The target is acetone carboxylase from Actinomycetes, or possibly one domain of it.

Target sequence: MTELICSAKGCRSAADWALRWNNPRLHTPDRRKTWLACDSHRQHLEHFLGARSFLRETIPVADLTADD

Starting binder, a nanobody numbered sequentially along its chain: QVQLVETGGGLVQAGGSLRLSCAASGRTISNYVMAWFRQAPGTEREFVALISTDGITVYADSVKGRFVISRDNDKNMAYLQMNSLKSEDTAIYYCGALDDDKDYGAEDPHLYAYWGQGTQVTVSS

Predicted complex (target, then binder):
């Protein structure tokens, strides 16, 4: 684990959260994409994905597995 | 870098068909959403069709049932079969490639990093 950096545009902060998401118009139902969020951007990124019904779960980065 | 070249445009009578091709080079398209957009004079670039990395297709309502997008990753090609053409389909058609990490917004042309130069389709009545 070399570095987990927030996915927000321009952010270089360490991420604390993993936002697991799926775009059902483009992805098979079991596919998961991962965005990373620092505490200050977590709500913004969750809102973006949630408004589109893409968000599936938010978990701490410590809970990520090799499959993530 | 991905470079894209469209071919297959031309003049066709209403009710006719055309097949557009998009040849990619530089990198394989297997990890890109491939899409067609079109632009008529005085308008913004309009989404037409896409095919995801998972092979799922999405169409604009105006072309559903008439257009078919496909891809051939082995040949590094994407295609747009356009049937039952109407005068309102007249436009420059652009092939676009979207990085996989941008597929939260695949119908937004501003997220596409790679475009061809376009091919003119003109549908006469």
């Amino acid at each position: 684990m070399t570095e987990l950096i927030c996915s927000a545009k321009g952010c270089r902060s360490a991420a604390d959260w993993a936002l697991r998401w799926n775009n059902p118009r483009l992805h098979t139902p079991d596919r998961r994409k991962t965005w990373l969020a620092c505490d200050s951007h977590r709500q913004h990124l969750e809102h973006f994905l949630g408004a589109r019904s893409f968000l599936r779960e938010t978990i701490p980065v410590a809970d990520l597995t090799a499959d993530d | 870098q991905v470079q894209l070249v469209e071919t297959g445009g031309g003049l066709v009578q209403a009710g006719g068909s055309l097949r557009l091709s998009c040849a990619a080079s530089g990198r394989t398209i297997s990890n890109y959403v491939m899409a067609w957009f079109r632009q008529a004079p005085g308008t913004e670039r309009e989404f037409v069709a896409l095919i995801s990395t998972d092979g799922i297709t999405v169409y604009a309502d105006s072309v559903k049932g008439r257009f078919v997008i496909s891809r051939d990753n082995d040949k590094n090609m994407a295609y747009l079969q356009m049937n039952s053409l109407k005068s309102e389909d007249t436009a420059i058609y652009y092939c676009g490639a979207l990085d996989d990490d941008k597929d939260y917004g695949a119908e937004d042309p501003h997220l596409y990093a790679y475009w061809g130069q376009g091919t003119q389709v003109t549908v006469s009545s």

The structures and binding outcomes described here are all computed predictions rather than measurements.

## Mutant 1: Asn31→Asp

With Asn31→Asp, the predicted association of the binder with the target seems to hold. This CDR1 position makes no stable contact with the target as either asparagine or aspartate, so the added negative charge appears to have no partner. The starting design is kept.

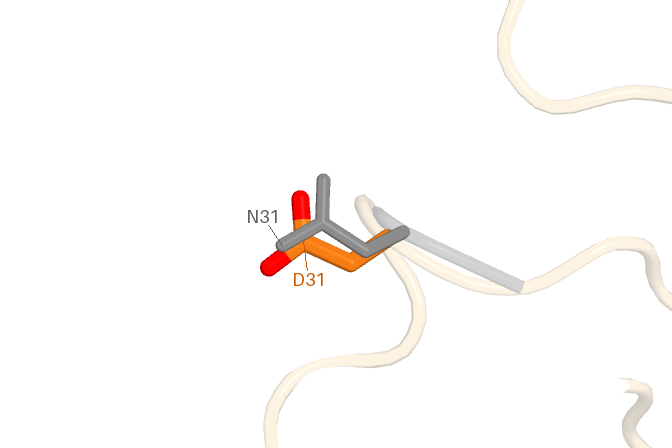
Binder Asn31→Asp, with no target residue near enough to draw; close-ups show the old side chain in gray, the new one in orange and target residues in blue. These views use one predicted model apiece and draw its polar contacts as dashes; the text goes by what most predictions agree on, which may be fewer bonds.

## Mutant 2: Val33→Ile

As a result of Val33→Ile, predicted affinity toward the target is gained. Both side chains at this CDR1 position only graze target Leu26. Elsewhere, binder Ser52 loses its packing and hydrogen bond with that leucine, and binder Thr53 loses its hydrogen bond to target Arg31. These contacts do not explain the gain. The mutant becomes the best design so far.

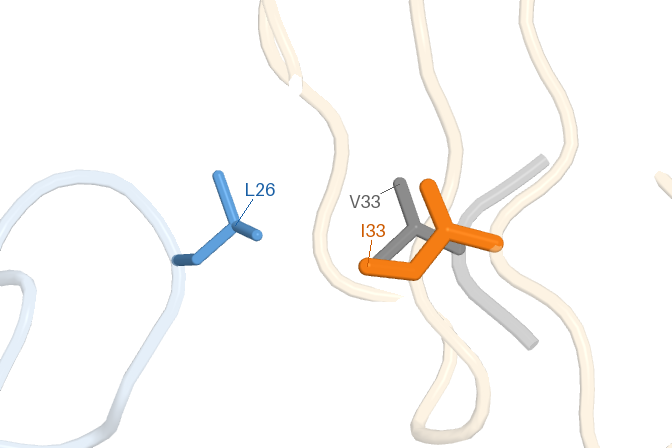
Binder Val33→Ile beside target Leu26.

## Mutant 3: Asp103→Thr

The Asp103→Thr mutant is predicted to bind far more loosely than the best design so far. Asp103, in CDR3, forms a salt bridge with target Lys33, a hydrogen bond to target His27 and, through its backbone, another to target Asn23. Threonine hydrogen-bonds to Asn23 and packs against Asn23 and Leu26 of the target, but lacks the other two bonds.

Binder Asp100 also loses its backbone hydrogen bond to target Lys33, and binder Tyr104 its contact with target Trp21, although binder Ser52 and Thr53 recover their earlier contacts. The carboxylate probably anchors CDR3 in a way that a neutral hydroxyl cannot. The mutation is discarded.

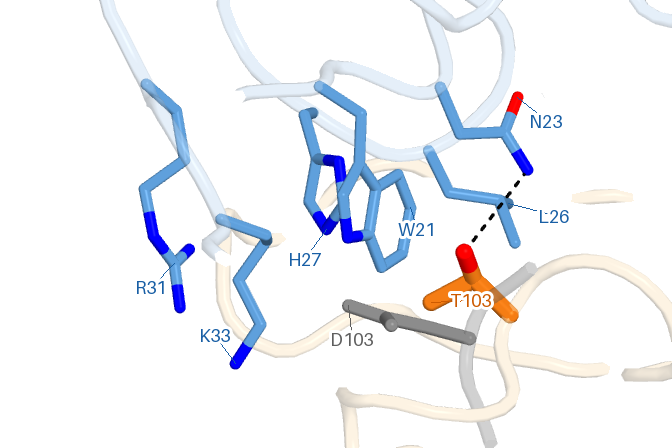
Binder Asp103→Thr among target Trp21, Asn23, Leu26, His27, Arg31 and Lys33.

## Mutant 4: Ile56→Gln + Asp103→Tyr + Tyr104→Trp

With Ile56→Gln + Asp103→Tyr + Tyr104→Trp, the predicted association deteriorates sharply. Before mutation, Ile56 in CDR2 lies against target Leu26 and His27, and Tyr104 in CDR3 packs against target Trp21, Trp35, Phe48 and Phe54. The mutant cannot be placed reliably on the target, so its contacts are unknown. Removing the Asp103 carboxylate is a plausible cause, but the three effects cannot be separated. None of the mutations is kept.

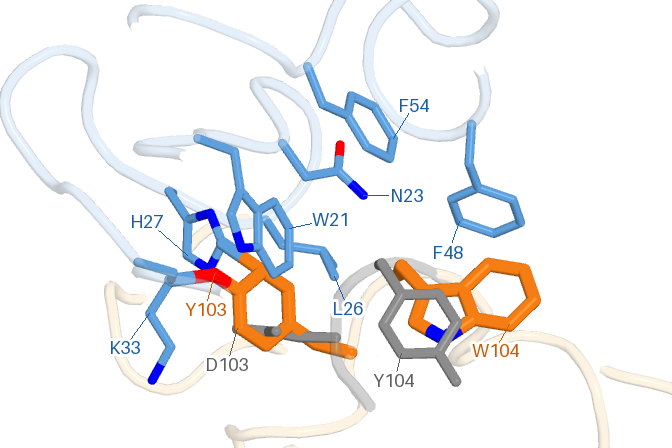
Binder Tyr104→Trp and Asp103→Tyr, with target Trp21, His27, Lys33, Phe48 and Phe54 among the residues drawn.

## Mutant 5: Asn31→Asp

When Asn31→Asp is made alongside Ile33, predicted affinity is neither gained nor lost. Binder position 31 again has no lasting contact with the target before or after mutation, and asparagine is retained.

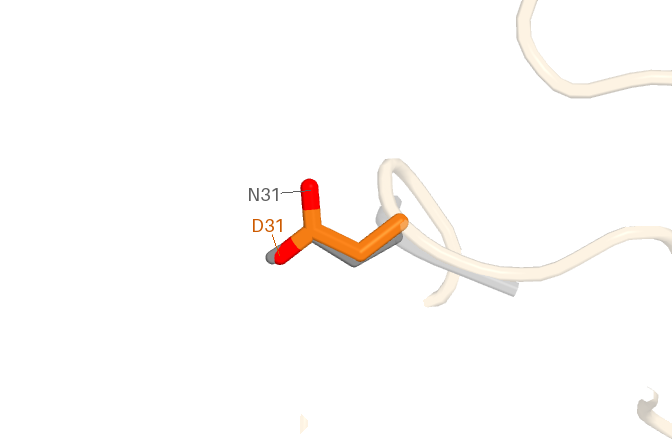
Binder Asn31→Asp, with no target residue in drawing range.

## Mutant 6: Ile56→Phe

The Ile56→Phe mutant is expected to bind about as tightly as the best design so far. The aromatic ring keeps the isoleucine's packing against target Leu26 and His27 and extends it to Arg25 and Thr28 of the same loop. The site apparently has room for a larger hydrophobic group without rewarding it. Ile56 stays.

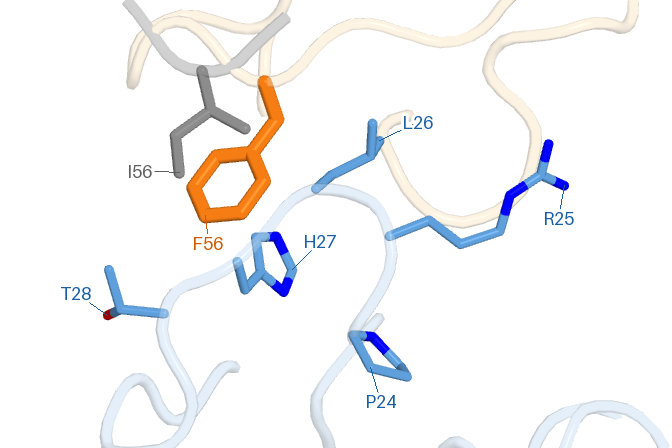
Binder Ile56→Phe against target Pro24, Arg25, Leu26, His27 and Thr28.

## Mutant 7: Glu107→Asp

With Glu107→Asp, the modelled association with the target deteriorates. Both acids at this CDR3 position form a salt bridge with target Arg25, so no lost contact accounts for the decline. Aspartate is one methylene shorter and may reach the arginine with less favorable geometry. Glu107 is retained.

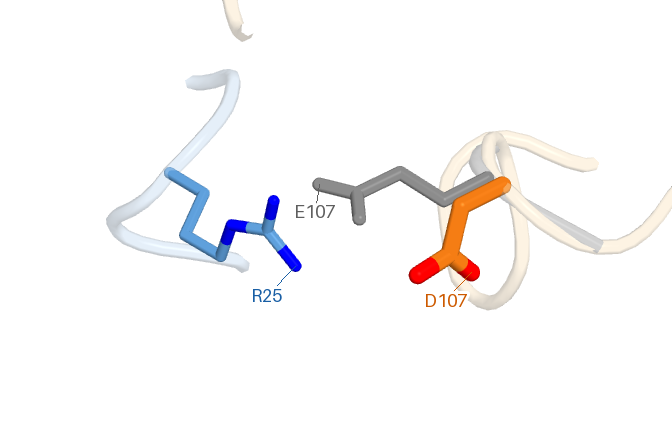
Binder Glu107→Asp facing target Arg25.

## Mutant 8: Asp100→Val

Following Asp100→Val, computed affinity is essentially unchanged. Asp100, in CDR3, forms salt bridges with target Arg31 and Lys33. Valine gives up both but preserves the hydrogen bond from the binder backbone to Lys33. The charge therefore seems dispensable here, unlike that at binder position 103. The mutation is not adopted.

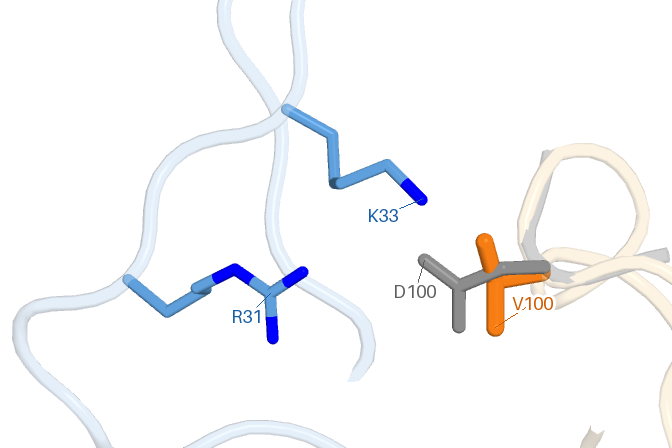
Binder Asp100→Val near target Arg31 and Lys33.

## Mutant 9: Ile33→Leu + Asp54→Ile + Tyr104→Ala

The Ile33→Leu + Asp54→Ile + Tyr104→Ala mutant is predicted to bind much more loosely. Leu33 still only brushes target Leu26. In CDR2, Ile54 loses the aspartate's salt bridge with target Arg31 and finds no stable replacement. Ala104 still contacts target Trp21, Trp35 and Phe54, but no longer reaches Phe48.

Binder Ile56 and Val58 also lose their packing on target His27 and Arg25, respectively, while binder Asp101 gains a backbone hydrogen bond to target Trp35 and binder Asp103 meets target Leu26. A methyl group is probably a poor substitute for a ring against the aromatic cluster, though this mutation is not tested alone. All three are discarded.

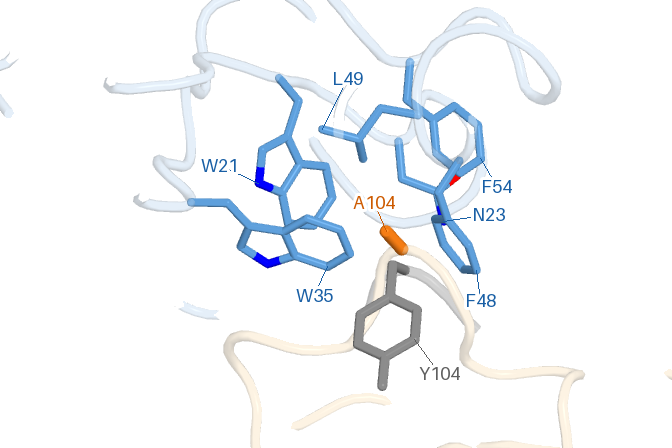
Binder Tyr104→Ala with target Trp21, Asn23, Trp35, Phe48, Leu49 and Phe54.

## Mutant 10: Leu50→Val

With Leu50→Val, the predicted association improves. Leu50, in CDR2, packs against target Leu26, whereas the shorter valine makes only marginal contact, and binder Ser52 now packs against that residue again. The smaller side chain may let the target's leucine settle more comfortably against CDR2. This mutant, carrying Ile33 and Val50, becomes the best design so far.

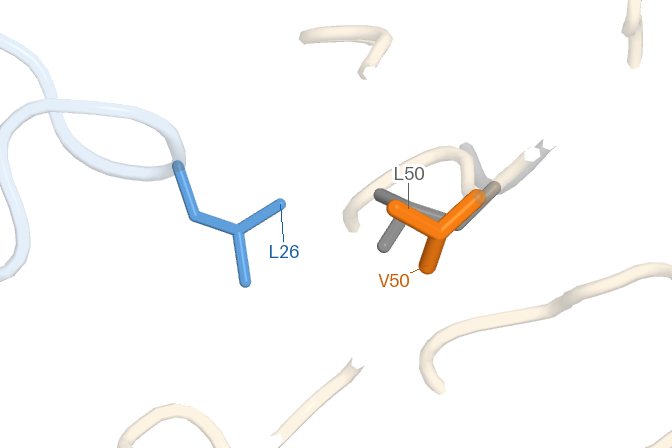
Binder Leu50→Val beside target Leu26.

## Mutant 11: Val58→Ser + Asp100→Val + Asp103→Asn

As a result of Val58→Ser + Asp100→Val + Asp103→Asn, much of the predicted affinity is lost. No dependable binding arrangement emerges, so the new side chains cannot be assigned contacts. The mutations replace the CDR2 valine that packs against target Arg25 and both acids that pair with target Lys33. Since Asp100→Val was tolerated alone, neutralizing Asp103 is the likelier cause, but Ser58 or the combination may contribute. The mutant is set aside.

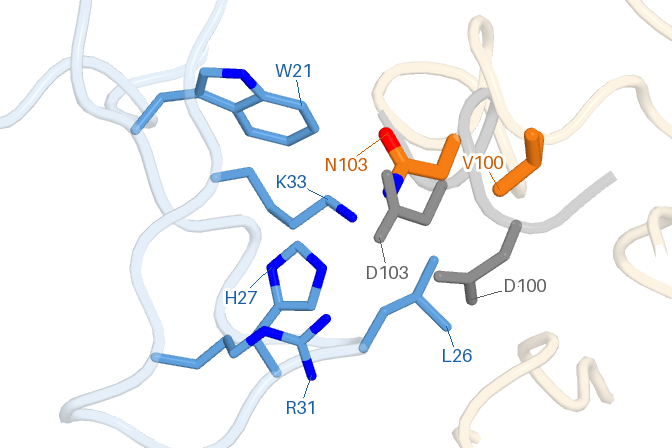
Binder Asp103→Asn and Asp100→Val with target Trp21, Leu26, His27, Arg31 and Lys33.

## Mutant 12: Gly55→Arg

The Gly55→Arg mutant is predicted to bind much like the best design so far. Although this CDR2 position lies between two contacting residues, neither glycine nor arginine engages the target consistently, which may be why the added bulk and charge matter little. Gly55 stays.

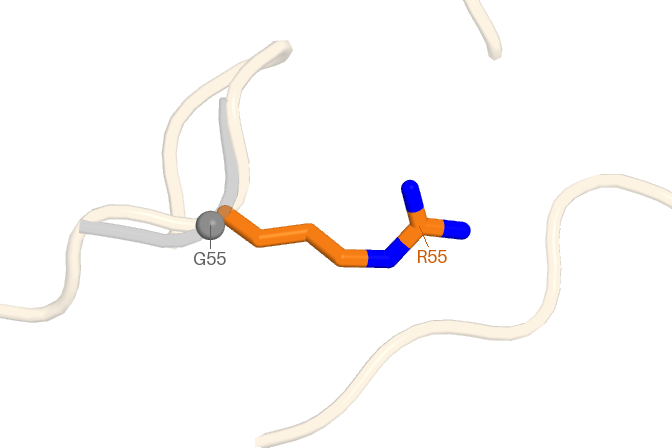
Binder Gly55→Arg, with no target residue close enough to show.

## Mutant 13: Thr28→Ser

With Thr28→Ser in the binder, the modelled association seems to hold. The mutation removes a methyl group from a CDR1 position that has no stable target contact in either form. It is not carried forward.

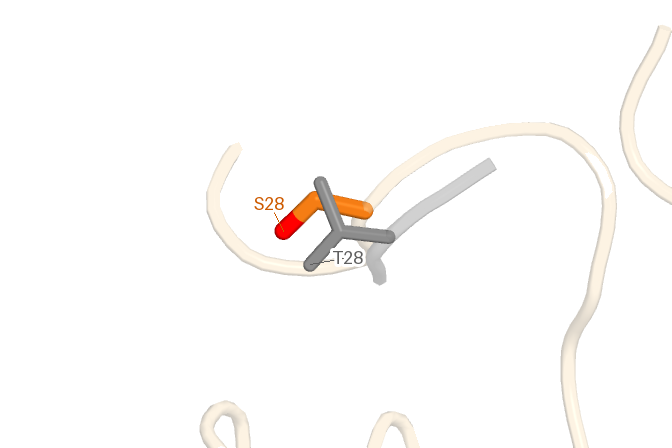
Binder Thr28→Ser, with no target residue near enough to appear.

## Mutant 14: Val58→Met

As a result of Val58→Met, predicted affinity is neither gained nor lost. Methionine packs against target Arg25 as valine does. An arginine's aliphatic stem offers a nonpolar surface, which either side chain can presumably cover. Val58 is retained.

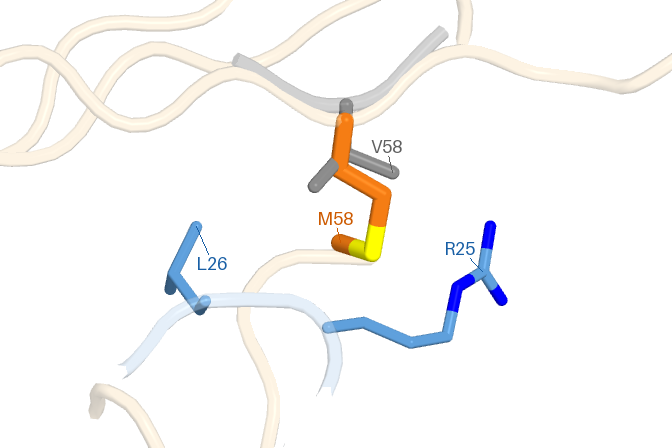
Binder Val58→Met next to target Arg25 and Leu26.

## Mutant 15: Leu111→Glu

The Leu111→Glu mutant is expected to bind about as well as the best design so far. A hydrophobic CDR3 residue becomes an acidic one, but neither maintains contact with the target. The mutation is not adopted at this step.

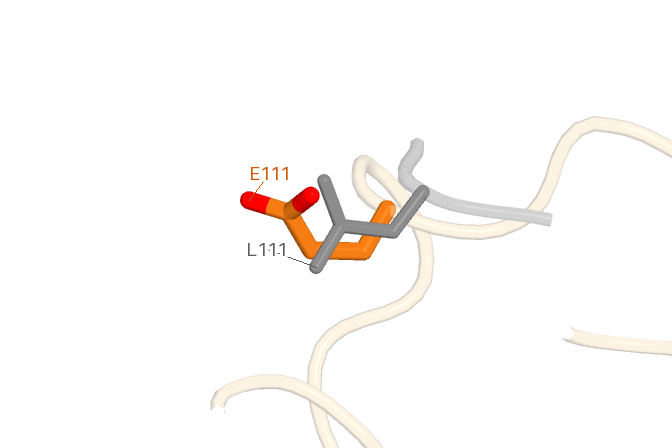
Binder Leu111→Glu, with no target residue in drawing range.

## Mutant 16: Asp54→Arg + Asp100→Glu + Leu111→Glu

With Asp54→Arg + Asp100→Glu + Leu111→Glu, the predicted association improves. Arg54 trades the salt bridge with target Arg31 for packing against it, which brings two positive charges close together. Glu100 keeps the salt bridge with target Arg31 and the backbone hydrogen bond to target Lys33, but loses the salt bridge to that lysine. Glu111 remains out of contact.

Charge pairing does not explain the gain. Arginines can stack despite their like charges, particularly with an acid nearby, and this may be happening here, although the mutant isolates no single mutation. It becomes the best design so far, with all three carried forward.

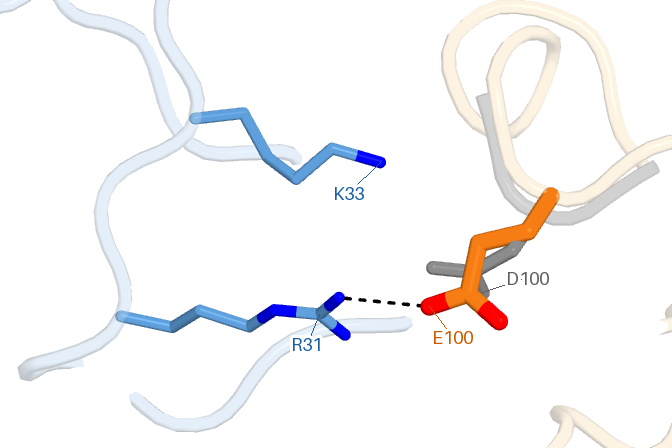
Binder Asp100→Glu near target Arg31 and Lys33.

## Mutant 17: Asp103→Thr

When Asp103→Thr is made on this new background, predicted affinity drops steeply. Threonine keeps the backbone hydrogen bond to target Asn23 and packs against target Asn23, Leu26 and His27, but the hydrogen bond to His27 and the salt bridge with target Lys33 disappear.

Binder Glu100 loses its backbone bond to that lysine, and packing on target Leu26 shifts from binder Ser52 to Val50. Binder Asp101 picks up a salt bridge with target Lys33 without rescuing the design, suggesting that the exact placement of the carboxylate matters. Asp103 is retained.

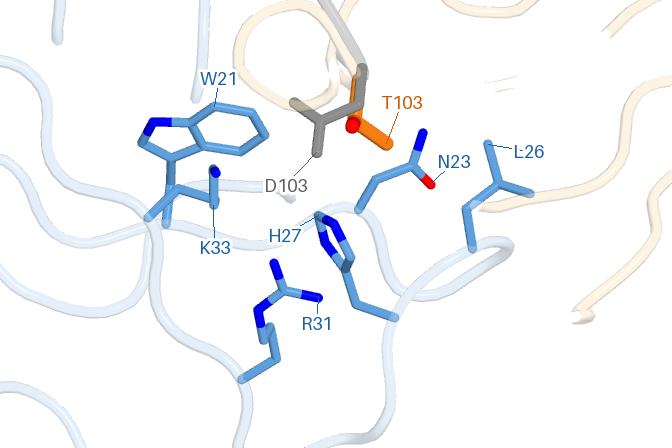
Binder Asp103→Thr surrounded by target Trp21, Asn23, Leu26, His27, Arg31 and Lys33.

## Mutant 18: Glu100→Asp

The Glu100→Asp revertant is predicted to bind just like the best design so far. Aspartate restores the salt bridge with target Lys33 and keeps the other contacts, to no evident benefit. Because Leu111→Glu was also neutral alone, the gain in mutant 16 most plausibly comes from Arg54, although Asp54→Arg is never tested by itself. Glu100 stays.

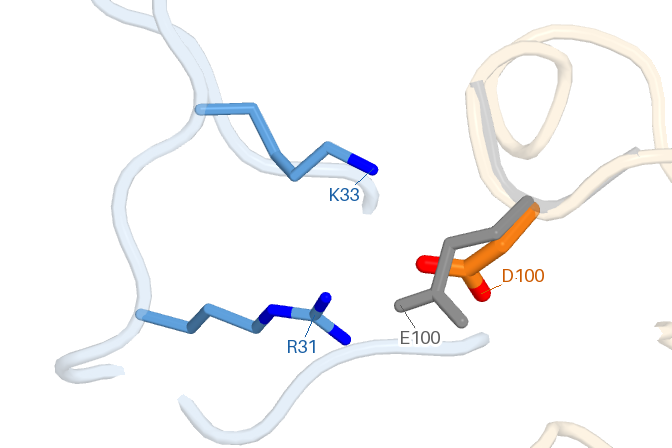
Binder Glu100→Asp beside target Arg31 and Lys33.

## Mutant 19: Arg54→Glu + Ile56→Gly + Glu107→Asp

With Arg54→Glu + Ile56→Gly + Glu107→Asp, the predicted association deteriorates greatly. Glu54 packs against target Arg31 and forms a salt bridge with it. Gly56, lacking a side chain, loses target His27 and only skims Leu26, while Asp107 makes slight contact with target Arg25 and no salt bridge. A weaker hold on this target loop is a likely cause, consistent with the cost of Glu107→Asp alone, but the individual shares are unknown. The mutant is discarded.

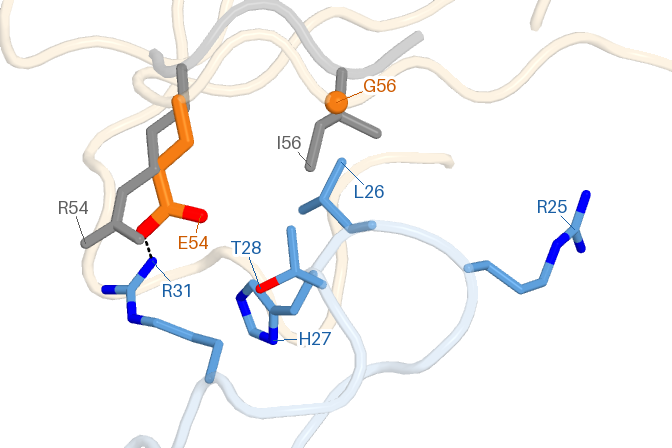
Binder Ile56→Gly and Arg54→Glu with target Arg25, Leu26, His27, Thr28 and Arg31.

## Final design and target preferences

The best design overall is mutant 16, which differs from the start by Val33→Ile + Leu50→Val + Asp54→Arg + Asp100→Glu + Leu111→Glu. It is predicted to bind far better than the starting nanobody, and its interface is modelled with confidence.

Final sequence: QVQLVETGGGLVQAGGSLRLSCAASGRTISNYIMAWFRQAPGTEREFVAVISTRGITVYADSVKGRFVISRDNDKNMAYLQMNSLKSEDTAIYYCGALDEDKDYGAEDPHEYAYWGQGTQVTVSS

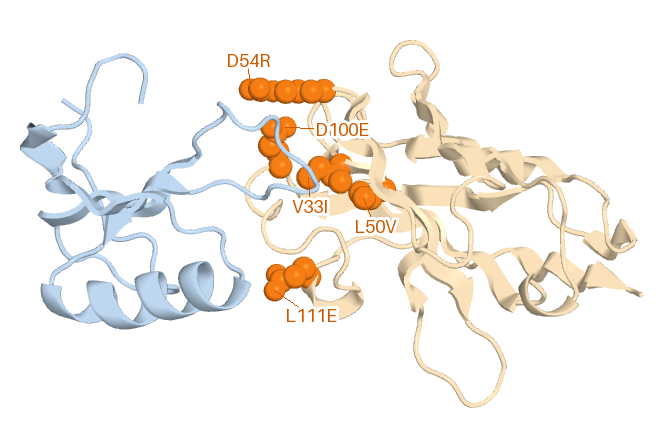
The whole final complex, with the target in pale blue, the binder in pale orange and the side chains that differ from the start as orange spheres.

The predictions most clearly favor aspartate at binder position 103, where it links target Asn23, His27 and Lys33; every mutant that replaces it fares far worse. They also favor the longer acid, glutamate, at 107 opposite target Arg25. Tyr104 covers the target's aromatic cluster of Trp21, Trp35, Phe48 and Phe54 and appears worth keeping, though it is only replaced alongside other mutations.

Along the target loop from Arg25 to His27, the predictions favor hydrophobic side chains on the binder: isoleucine or phenylalanine at 56, and valine or methionine at 58. Near target Leu26, they prefer isoleucine to valine at 33 and valine to leucine at 50, with Ser52 supplying further packing. Opposite target Arg31, the best design has arginine at 54, so an acid is not required there. Binder position 100 accepts aspartate, glutamate or valine, each keeping the backbone bond to target Lys33, and the substitutions tried at 28, 31, 55 and 111 make little difference.

The changes to avoid, on these predictions, are neutralizing Asp103, shortening Glu107 and, less certainly, stripping the side chains from Ile56 or Tyr104. Extra salt bridges or broader packing do not by themselves bring better predicted binding to this target.